The target here is a Beta/gamma crystallin 'Greek key' domain-containing protein from Gnathostomata, the jawed vertebrates, and the binder is a 64-residue miniprotein. Nothing here has been measured: the structures are models, and every binding effect is a prediction made by scoring those modelled interfaces.

Target sequence: MPGQGKFLKSPQYFQGRSYECSSECPDLSSYFRRCNSIRVESGNWILYEHPNYRGHQYYLSRGEYPNFQQWMGYNDSIRSCRISPQHQGSFRMKIYEREDFRGQMMEFTEDCPNVYDRFRYHDIHSCHVLDGYWMFYEEPNYRGRQYYLRPGEYKRYTEWGAMHPKIGSFRRLHQF

Starting binder sequence: QRERIDTPGSNIGIRIGFTVRTPAQEAATIAWFDRALRDPETRARLTDAERQYYAHLRRRQAAR

The starting design lays two strands against the target's own strands. Binder strand 1 pairs with target Ser18 and Glu20, while strand 2 runs between target residues 19 to 21 on one side and 36 to 42 on the other. Binder Phe18 points into a largely nonpolar pocket that includes target Phe32, Ile38 and Leu47. Helix 1 covers the loop around target Pro11, and helix 3 lies over Tyr13 and Phe68. Each candidate below is compared with the running best, which at first is this design.

Were the binder to carry aspartate 39 to tyrosine, in a loop at the edge of the interface, how would it fare against the running best? It is likely worse, so the starting design stays. Asp39 only grazes target Lys6, and the model finds no dependable position for the tyrosine. Losing a negative charge near a lysine may contribute, but so slight a contact doesn't fully explain the result.

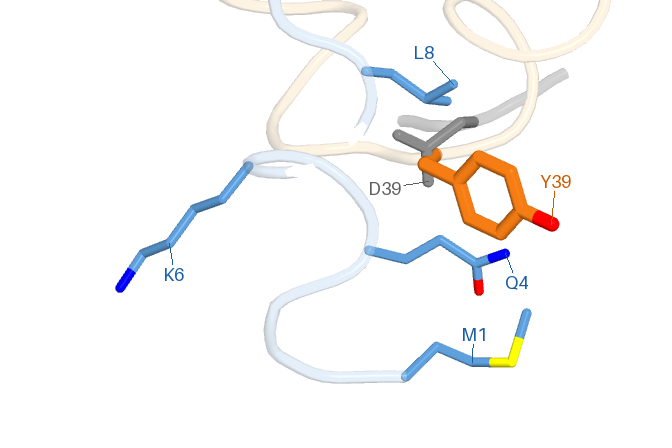
Aspartate 39 to tyrosine, with target Met1, Gln4, Lys6 and Leu8. Each close-up shows one of several predicted models, with close polar atoms joined by dashes; the description keeps to bonds found in a majority of the models.

What consequence does histidine 56 to phenylalanine, on helix 3, have for binding? Binding is predicted to become stronger, and this candidate becomes the running best. His56 rests on target Phe68; Phe56 keeps that contact and also reaches Asn75 and Asp76. A less polar aromatic ring probably suits the Phe68 surface better.

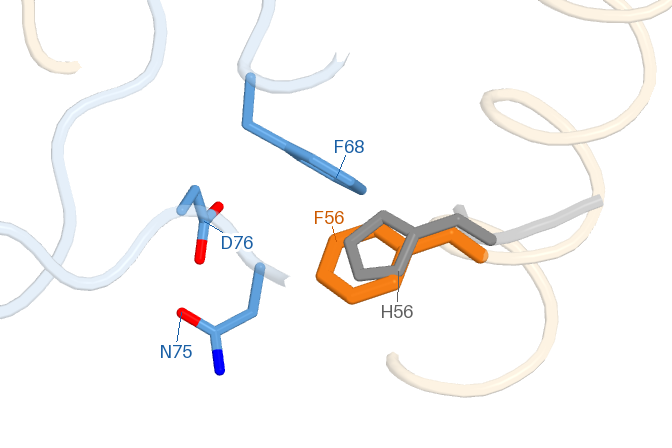
Histidine 56 to phenylalanine, with target Phe68, Asn75 and Asp76.

How would we characterise the effect of phenylalanine 18 to tyrosine, in the middle of strand 2? Strongly unfavourable: predicted binding suffers badly, and the mutation is dropped. Phe18 is surrounded by target Tyr19, Phe32, Cys35, Ile38 and Leu47, whereas the tyrosine has no reliable modelled placement. The likely problem is the added polar hydroxyl in a mostly nonpolar pocket.

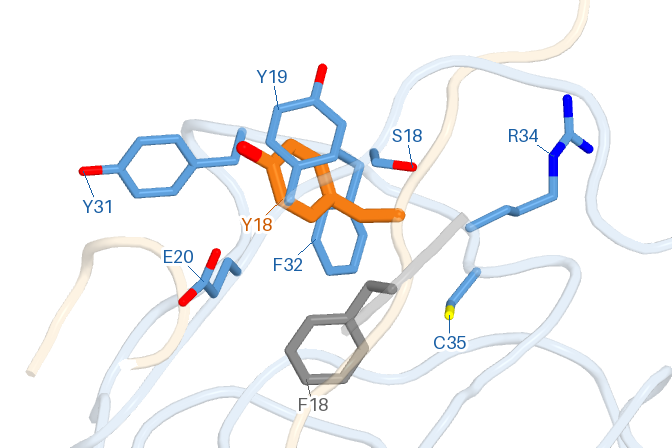
Phenylalanine 18 to tyrosine, laid onto the earlier design's pose, with target Ser18, Tyr19, Glu20, Tyr31, Phe32, Arg34 and Cys35.

Is a candidate with both glutamine 25 to histidine, on helix 1, and arginine 60 to leucine, on helix 3, predicted to improve on the running best? No, it is a large step backward, and the running best stands. His25 gains a hydrogen bond to the backbone of target Gln12 and contacts Tyr13 and Asn36, where Gln25 made only light contact. Leu60, however, touches nothing steadily, while Arg60 forms a salt bridge with target Asp76. That lost charge pairing may matter, though the two mutations aren't tested apart.

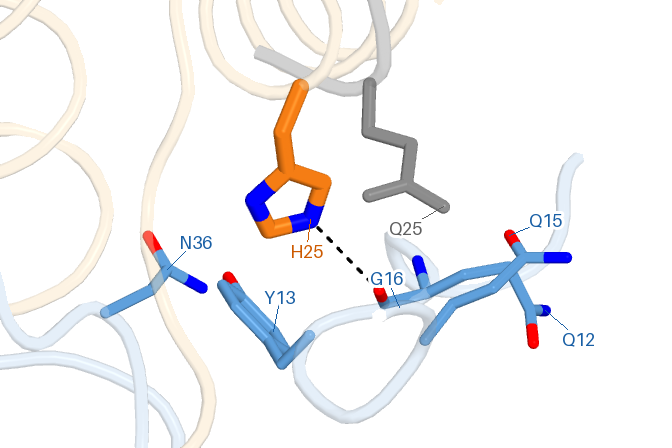
Glutamine 25 to histidine, with target Gln12, Tyr13, Gln15, Gly16 and Asn36.

In short, what is the expected effect of tyrosine 53 to leucine, on helix 3? It is expected to diminish binding, so Tyr53 is kept. Tyr53 lies against target Tyr13, Asn67 and Phe68; Leu53 makes only glancing contact with Tyr13, Phe68 and Gln69. Losing the broad aromatic ring is a plausible cause.

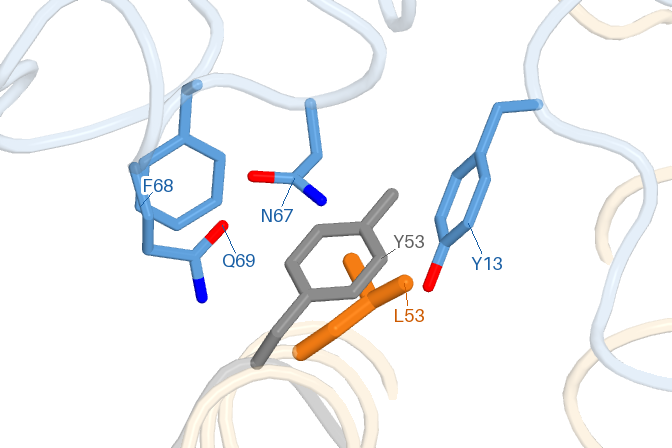
Tyrosine 53 to leucine, with target Tyr13, Asn67, Phe68 and Gln69.

Were the binder to carry tyrosine 53 to methionine instead, how would it fare? Likely much worse than the running best, which again doesn't change. Met53 still packs against target Tyr13 but loses Asn67 and Phe68. A flexible, non-aromatic chain seems a poor substitute for the ring here.

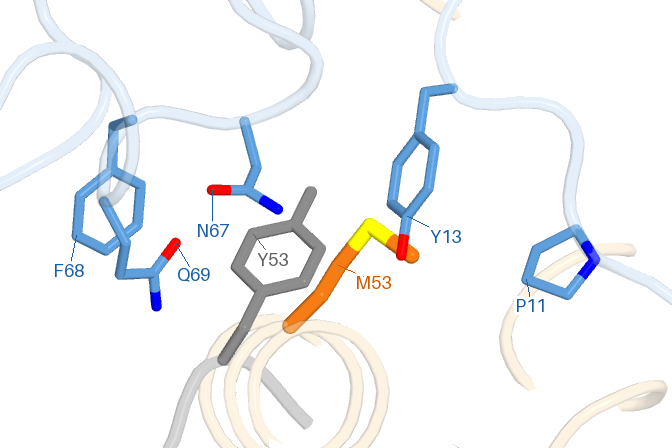
Tyrosine 53 to methionine, with target Pro11, Tyr13, Asn67, Phe68 and Gln69.

What does phenylalanine 56 to methionine do at the helix 3 position changed earlier? Binding is predicted to become far weaker, and Phe56 remains. Methionine holds on to target Phe68 and Asp76 but gives up Asn75. Since most of the contact survives, the loss of aromatic character is a reasonable, though unproven, explanation.

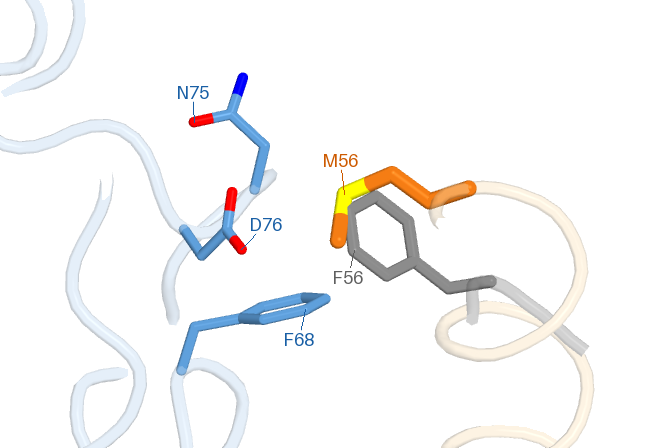
Phenylalanine 56 to methionine, with target Phe68, Asn75 and Asp76.

What is the effect of combining glutamate 3 to valine, on strand 1, with glycine 17 to leucine, on strand 2? Favourable: binding is predicted to improve, and both mutations are carried forward. Val3 gives up a salt bridge with target Arg17 but packs on that residue and Tyr19, keeping its backbone pairing with Ser18 and Glu20. Leu17 keeps Gly17's backbone pairing with target Arg39 and adds side-chain contact with Glu20, Arg39 and Glu41. That extra packing may help, but the pair can't be credited individually.

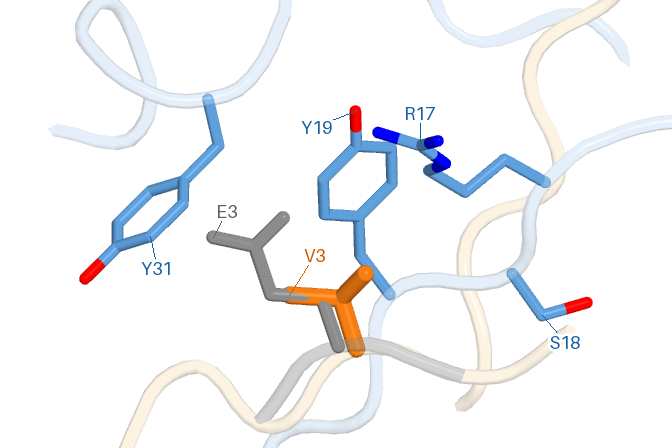
Glutamate 3 to valine, with target Arg17, Ser18, Tyr19 and Tyr31.

Is glutamate 50 to methionine, on helix 3, predicted to be an improvement? No, it is a large step backward, and Glu50 stays. The result is surprising locally, because Glu50 barely meets target Tyr13 while Met50 packs on Phe7 and Leu8. Elsewhere, binder Thr29 and Phe33 lose their contacts with target Pro11, which may offset the gain, but the contacts don't settle the matter.

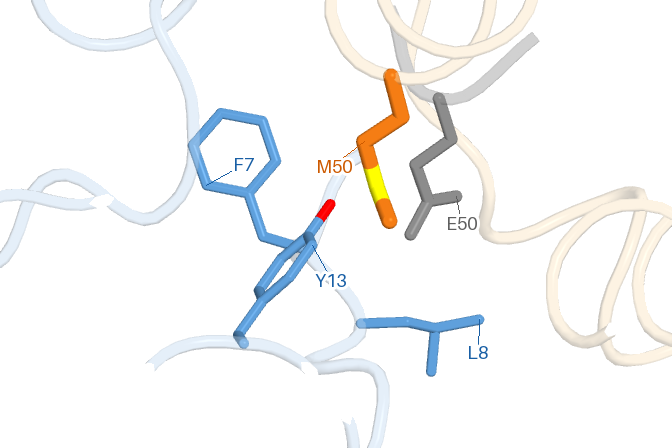
Glutamate 50 to methionine, with target Phe7, Leu8 and Tyr13.

What should we expect from leucine 17 to methionine, on strand 2, together with arginine 35 to glutamine, on helix 1? The pair is expected to diminish binding, and neither mutation is kept. Met17 retains target Glu20, Glu41 and the backbone pairing with Arg39, but no longer packs on Arg39's side. Residue 35 has no steady contact before or after. Reduced packing at position 17 is one possible reason, with the two changes still entangled.

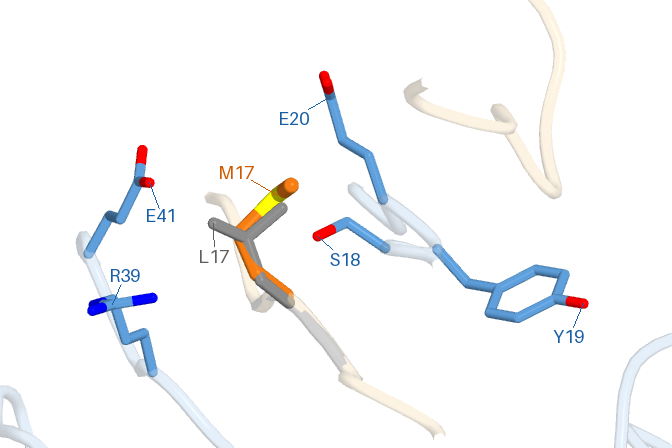
Leucine 17 to methionine, with target Ser18, Tyr19, Glu20, Arg39 and Glu41.

How would the binder fare with isoleucine 5 to leucine, in the loop after strand 1? Likely on par with the running best, so Ile5 stays. Leucine keeps target Tyr19, Tyr31 and the backbone pairing with Glu20, though it loses Cys21 and Leu28. The two side chains are similarly sized and nonpolar, which may be why little changes.

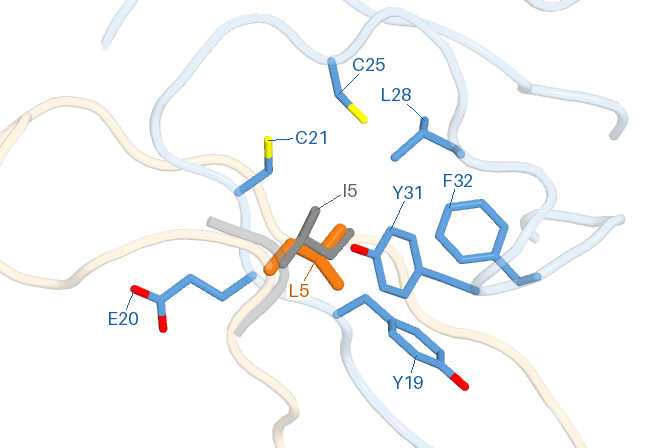
Isoleucine 5 to leucine, with target Tyr19, Glu20, Cys21, Cys25, Leu28, Tyr31 and Phe32.

What consequence does arginine 35 to tyrosine, on helix 1, have for binding? Essentially none is predicted, and the arginine remains. Arg35 has no steady target contact, while Tyr35 packs on target Phe7. This new aromatic contact appears to add little overall.

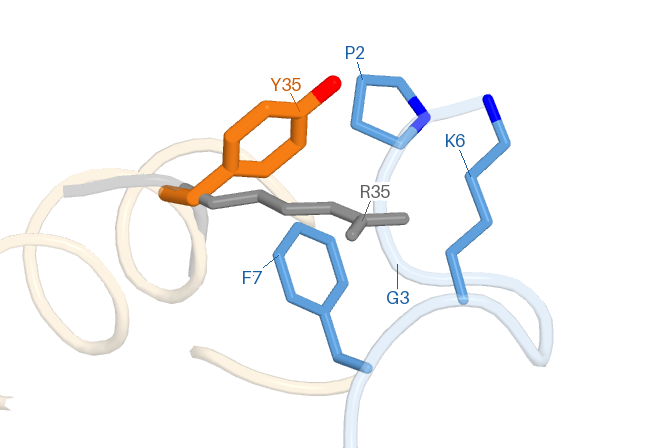
Arginine 35 to tyrosine, with target Pro2, Gly3, Lys6 and Phe7.

Does phenylalanine 18 to tyrosine behave differently now that the surrounding design has changed? No: the effect is again strongly unfavourable, with predicted binding far weaker, and Phe18 stays. It now packs on target Leu28, Phe32, Cys35, Ile38, Leu47 and Cys81, and the tyrosine again lacks a trustworthy pose. The same inference holds: a hydroxyl is unwelcome in this nonpolar setting.

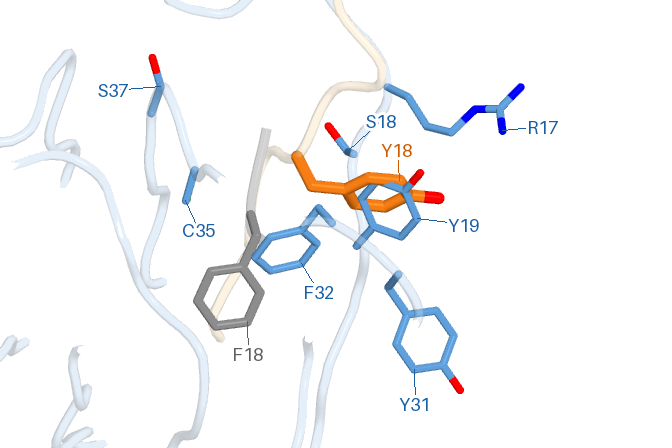
Phenylalanine 18 to tyrosine, laid onto the earlier design's pose, with target Arg17, Ser18, Tyr19, Tyr31, Phe32, Cys35 and Ser37.

Is arginine 21 to glutamine, in the loop after strand 2, predicted to improve on the running best? Yes, and the mutation is carried forward. Arg21's side chain hydrogen-bonds to the backbone of target Tyr13; Gln21's does so with Gln12, Tyr13 and Gln15. Both keep their own backbone bond to Asn36. A neutral, polar side chain seems well matched to these backbone groups.

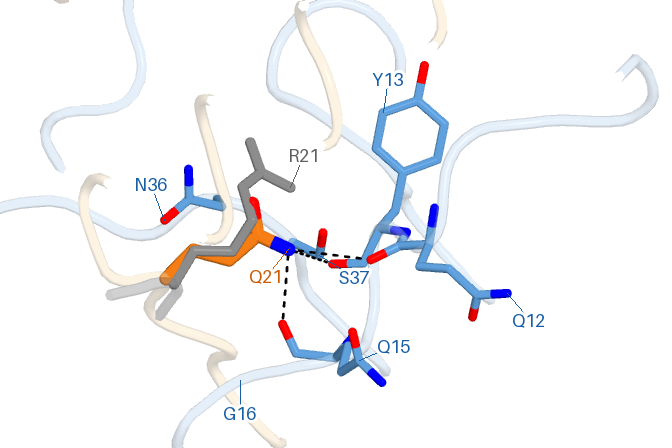
Arginine 21 to glutamine, with target Gln12, Tyr13, Gln15, Gly16, Asn36 and Ser37.

What is the expected effect of aspartate 6 to proline plus isoleucine 14 to asparagine, both in loops? No real effect is expected, so neither is adopted. Pro6 gains contact with target Tyr31, where Asp6 had nothing steady. Asn14 keeps its backbone bond to Ser42 and its contact with Ile83, but loses the backbone bond to Ser22 and packing on Trp45. These gains and losses may roughly cancel.

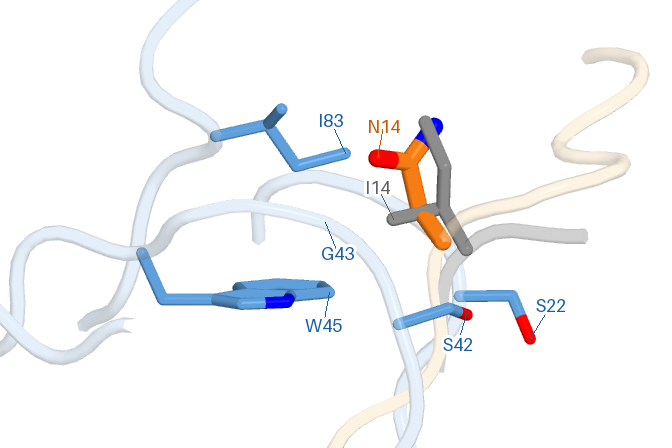
Isoleucine 14 to asparagine, with target Ser22, Ser42, Gly43, Trp45 and Ile83.

Were the binder to carry isoleucine 5 to valine and valine 20 to phenylalanine, the latter at the end of strand 2, how would it fare? Likely far worse than the running best, which is retained. Ile5 packs on target Tyr19, Glu20, Cys21 and Tyr31, and Val20 on Tyr19, Phe32 and Cys35; neither replacement has a dependable pose. Phe20's greater bulk may be hard to accommodate, but the blame can't be divided.

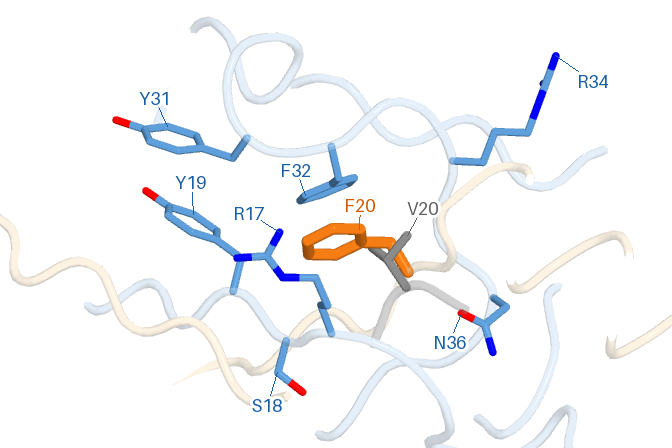
Valine 20 to phenylalanine, with target Arg17, Ser18, Tyr19, Tyr31, Phe32, Arg34 and Asn36.

What happens with isoleucine 14 to asparagine alone? Predicted binding is unchanged, and Ile14 stays. This time asparagine keeps target Trp45 and Ile83 as well as the backbone bond to Ser42, losing only the one to Ser22. The surviving contacts probably explain the tolerance.

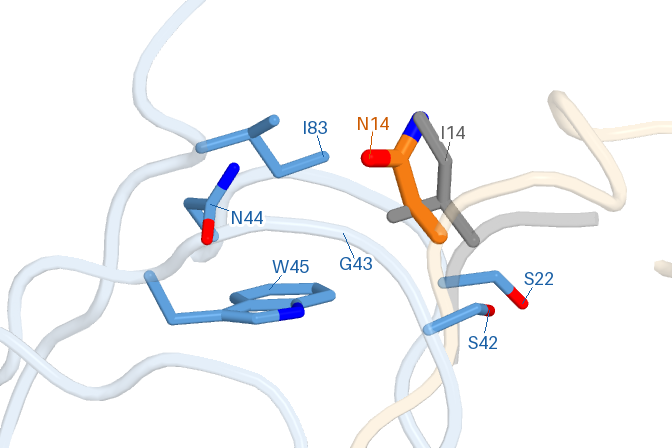
Isoleucine 14 to asparagine, with target Ser22, Ser42, Gly43, Asn44, Trp45 and Ile83.

How should we characterise isoleucine 12 to aspartate, in a loop, with isoleucine 16 to valine, on strand 2? Neutral: binding is predicted to be about the same, and both isoleucines stay. Residue 12 has no steady contact either way. Val16 loses target Ile38 and Leu47 but keeps Cys21, Val40 and Trp45, so a smaller nonpolar side chain may suffice.

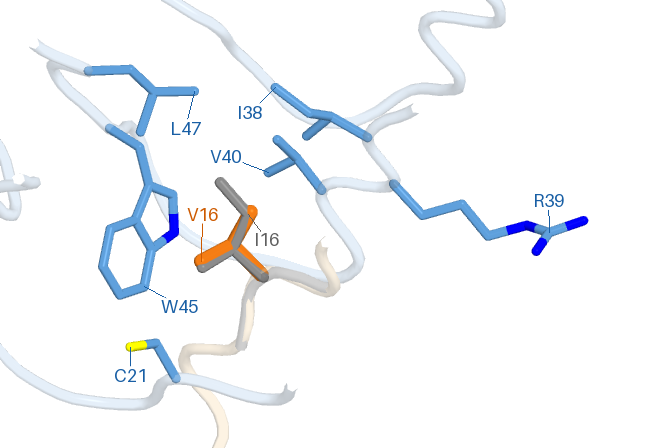
Isoleucine 16 to valine, with target Cys21, Ile38, Arg39, Val40, Trp45 and Leu47.

Is valine 20 to tryptophan, on strand 2, predicted to be an improvement? No, it is a large step backward, and Val20 is kept. Trp20 preserves the backbone pairing with target Arg17 and packs on Arg17, Ser18, Tyr19 and Phe32, but loses Cys35. Nearby, binder Gln1 loses its pairing with Ser18. The large side chain may be disturbing its neighbours.

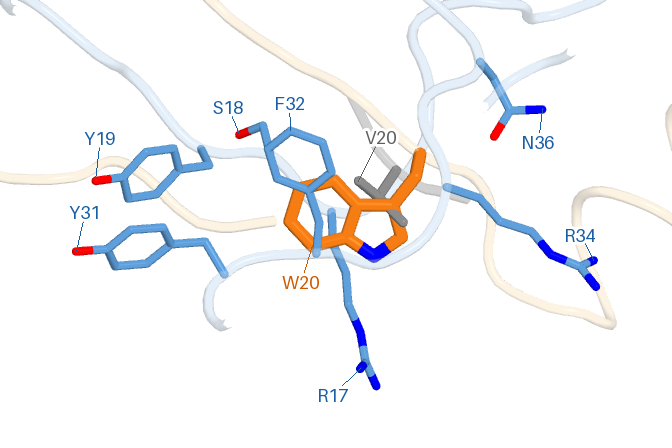
Valine 20 to tryptophan, with target Arg17, Ser18, Tyr19, Tyr31, Phe32, Arg34 and Asn36.

The overall best is therefore the design carrying valine 3, leucine 17, glutamine 21 and phenylalanine 56, predicted to bind far better than the starting design.

Final binder sequence: QRVRIDTPGSNIGIRILFTVQTPAQEAATIAWFDRALRDPETRARLTDAERQYYAFLRRRQAAR

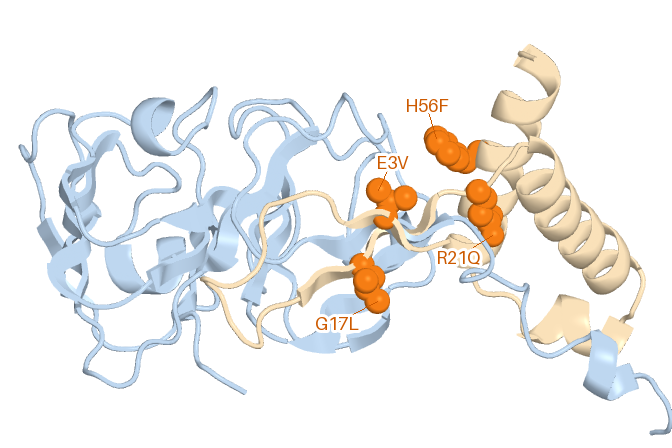
The whole final complex, with the target in pale blue, the binder in pale orange and the side chains that differ from the start as orange spheres.

What do the predictions favor against this target? Above all, a nonpolar aromatic at binder position 18, facing target Phe32, Ile38 and Leu47; tyrosine fails there twice. Position 20 favors compact valine: tryptophan alone is strongly disfavored, and phenylalanine fares badly in a pair. On helix 3, keep aromatics facing target Phe68: tyrosine at 53 rather than leucine or methionine, and phenylalanine at 56 rather than histidine or methionine.

At position 21, a neutral hydrogen-bonding side chain suits the backbone of target residues 12 to 15. Valine at 3 and leucine at 17 are favored together, with their separate shares unknown. Arginine at 60 is worth keeping for its salt bridge with target Asp76, though its replacement was tried only alongside another mutation.

Other positions are more forgiving. Isoleucine or leucine serves at 5, isoleucine or asparagine at 14, and valine seems acceptable at 16. Avoid methionine at 50 and tyrosine at 39, even though the contacts explain neither well. New contacts alone are no guarantee: methionine 50 gains them and is still predicted to bind far worse.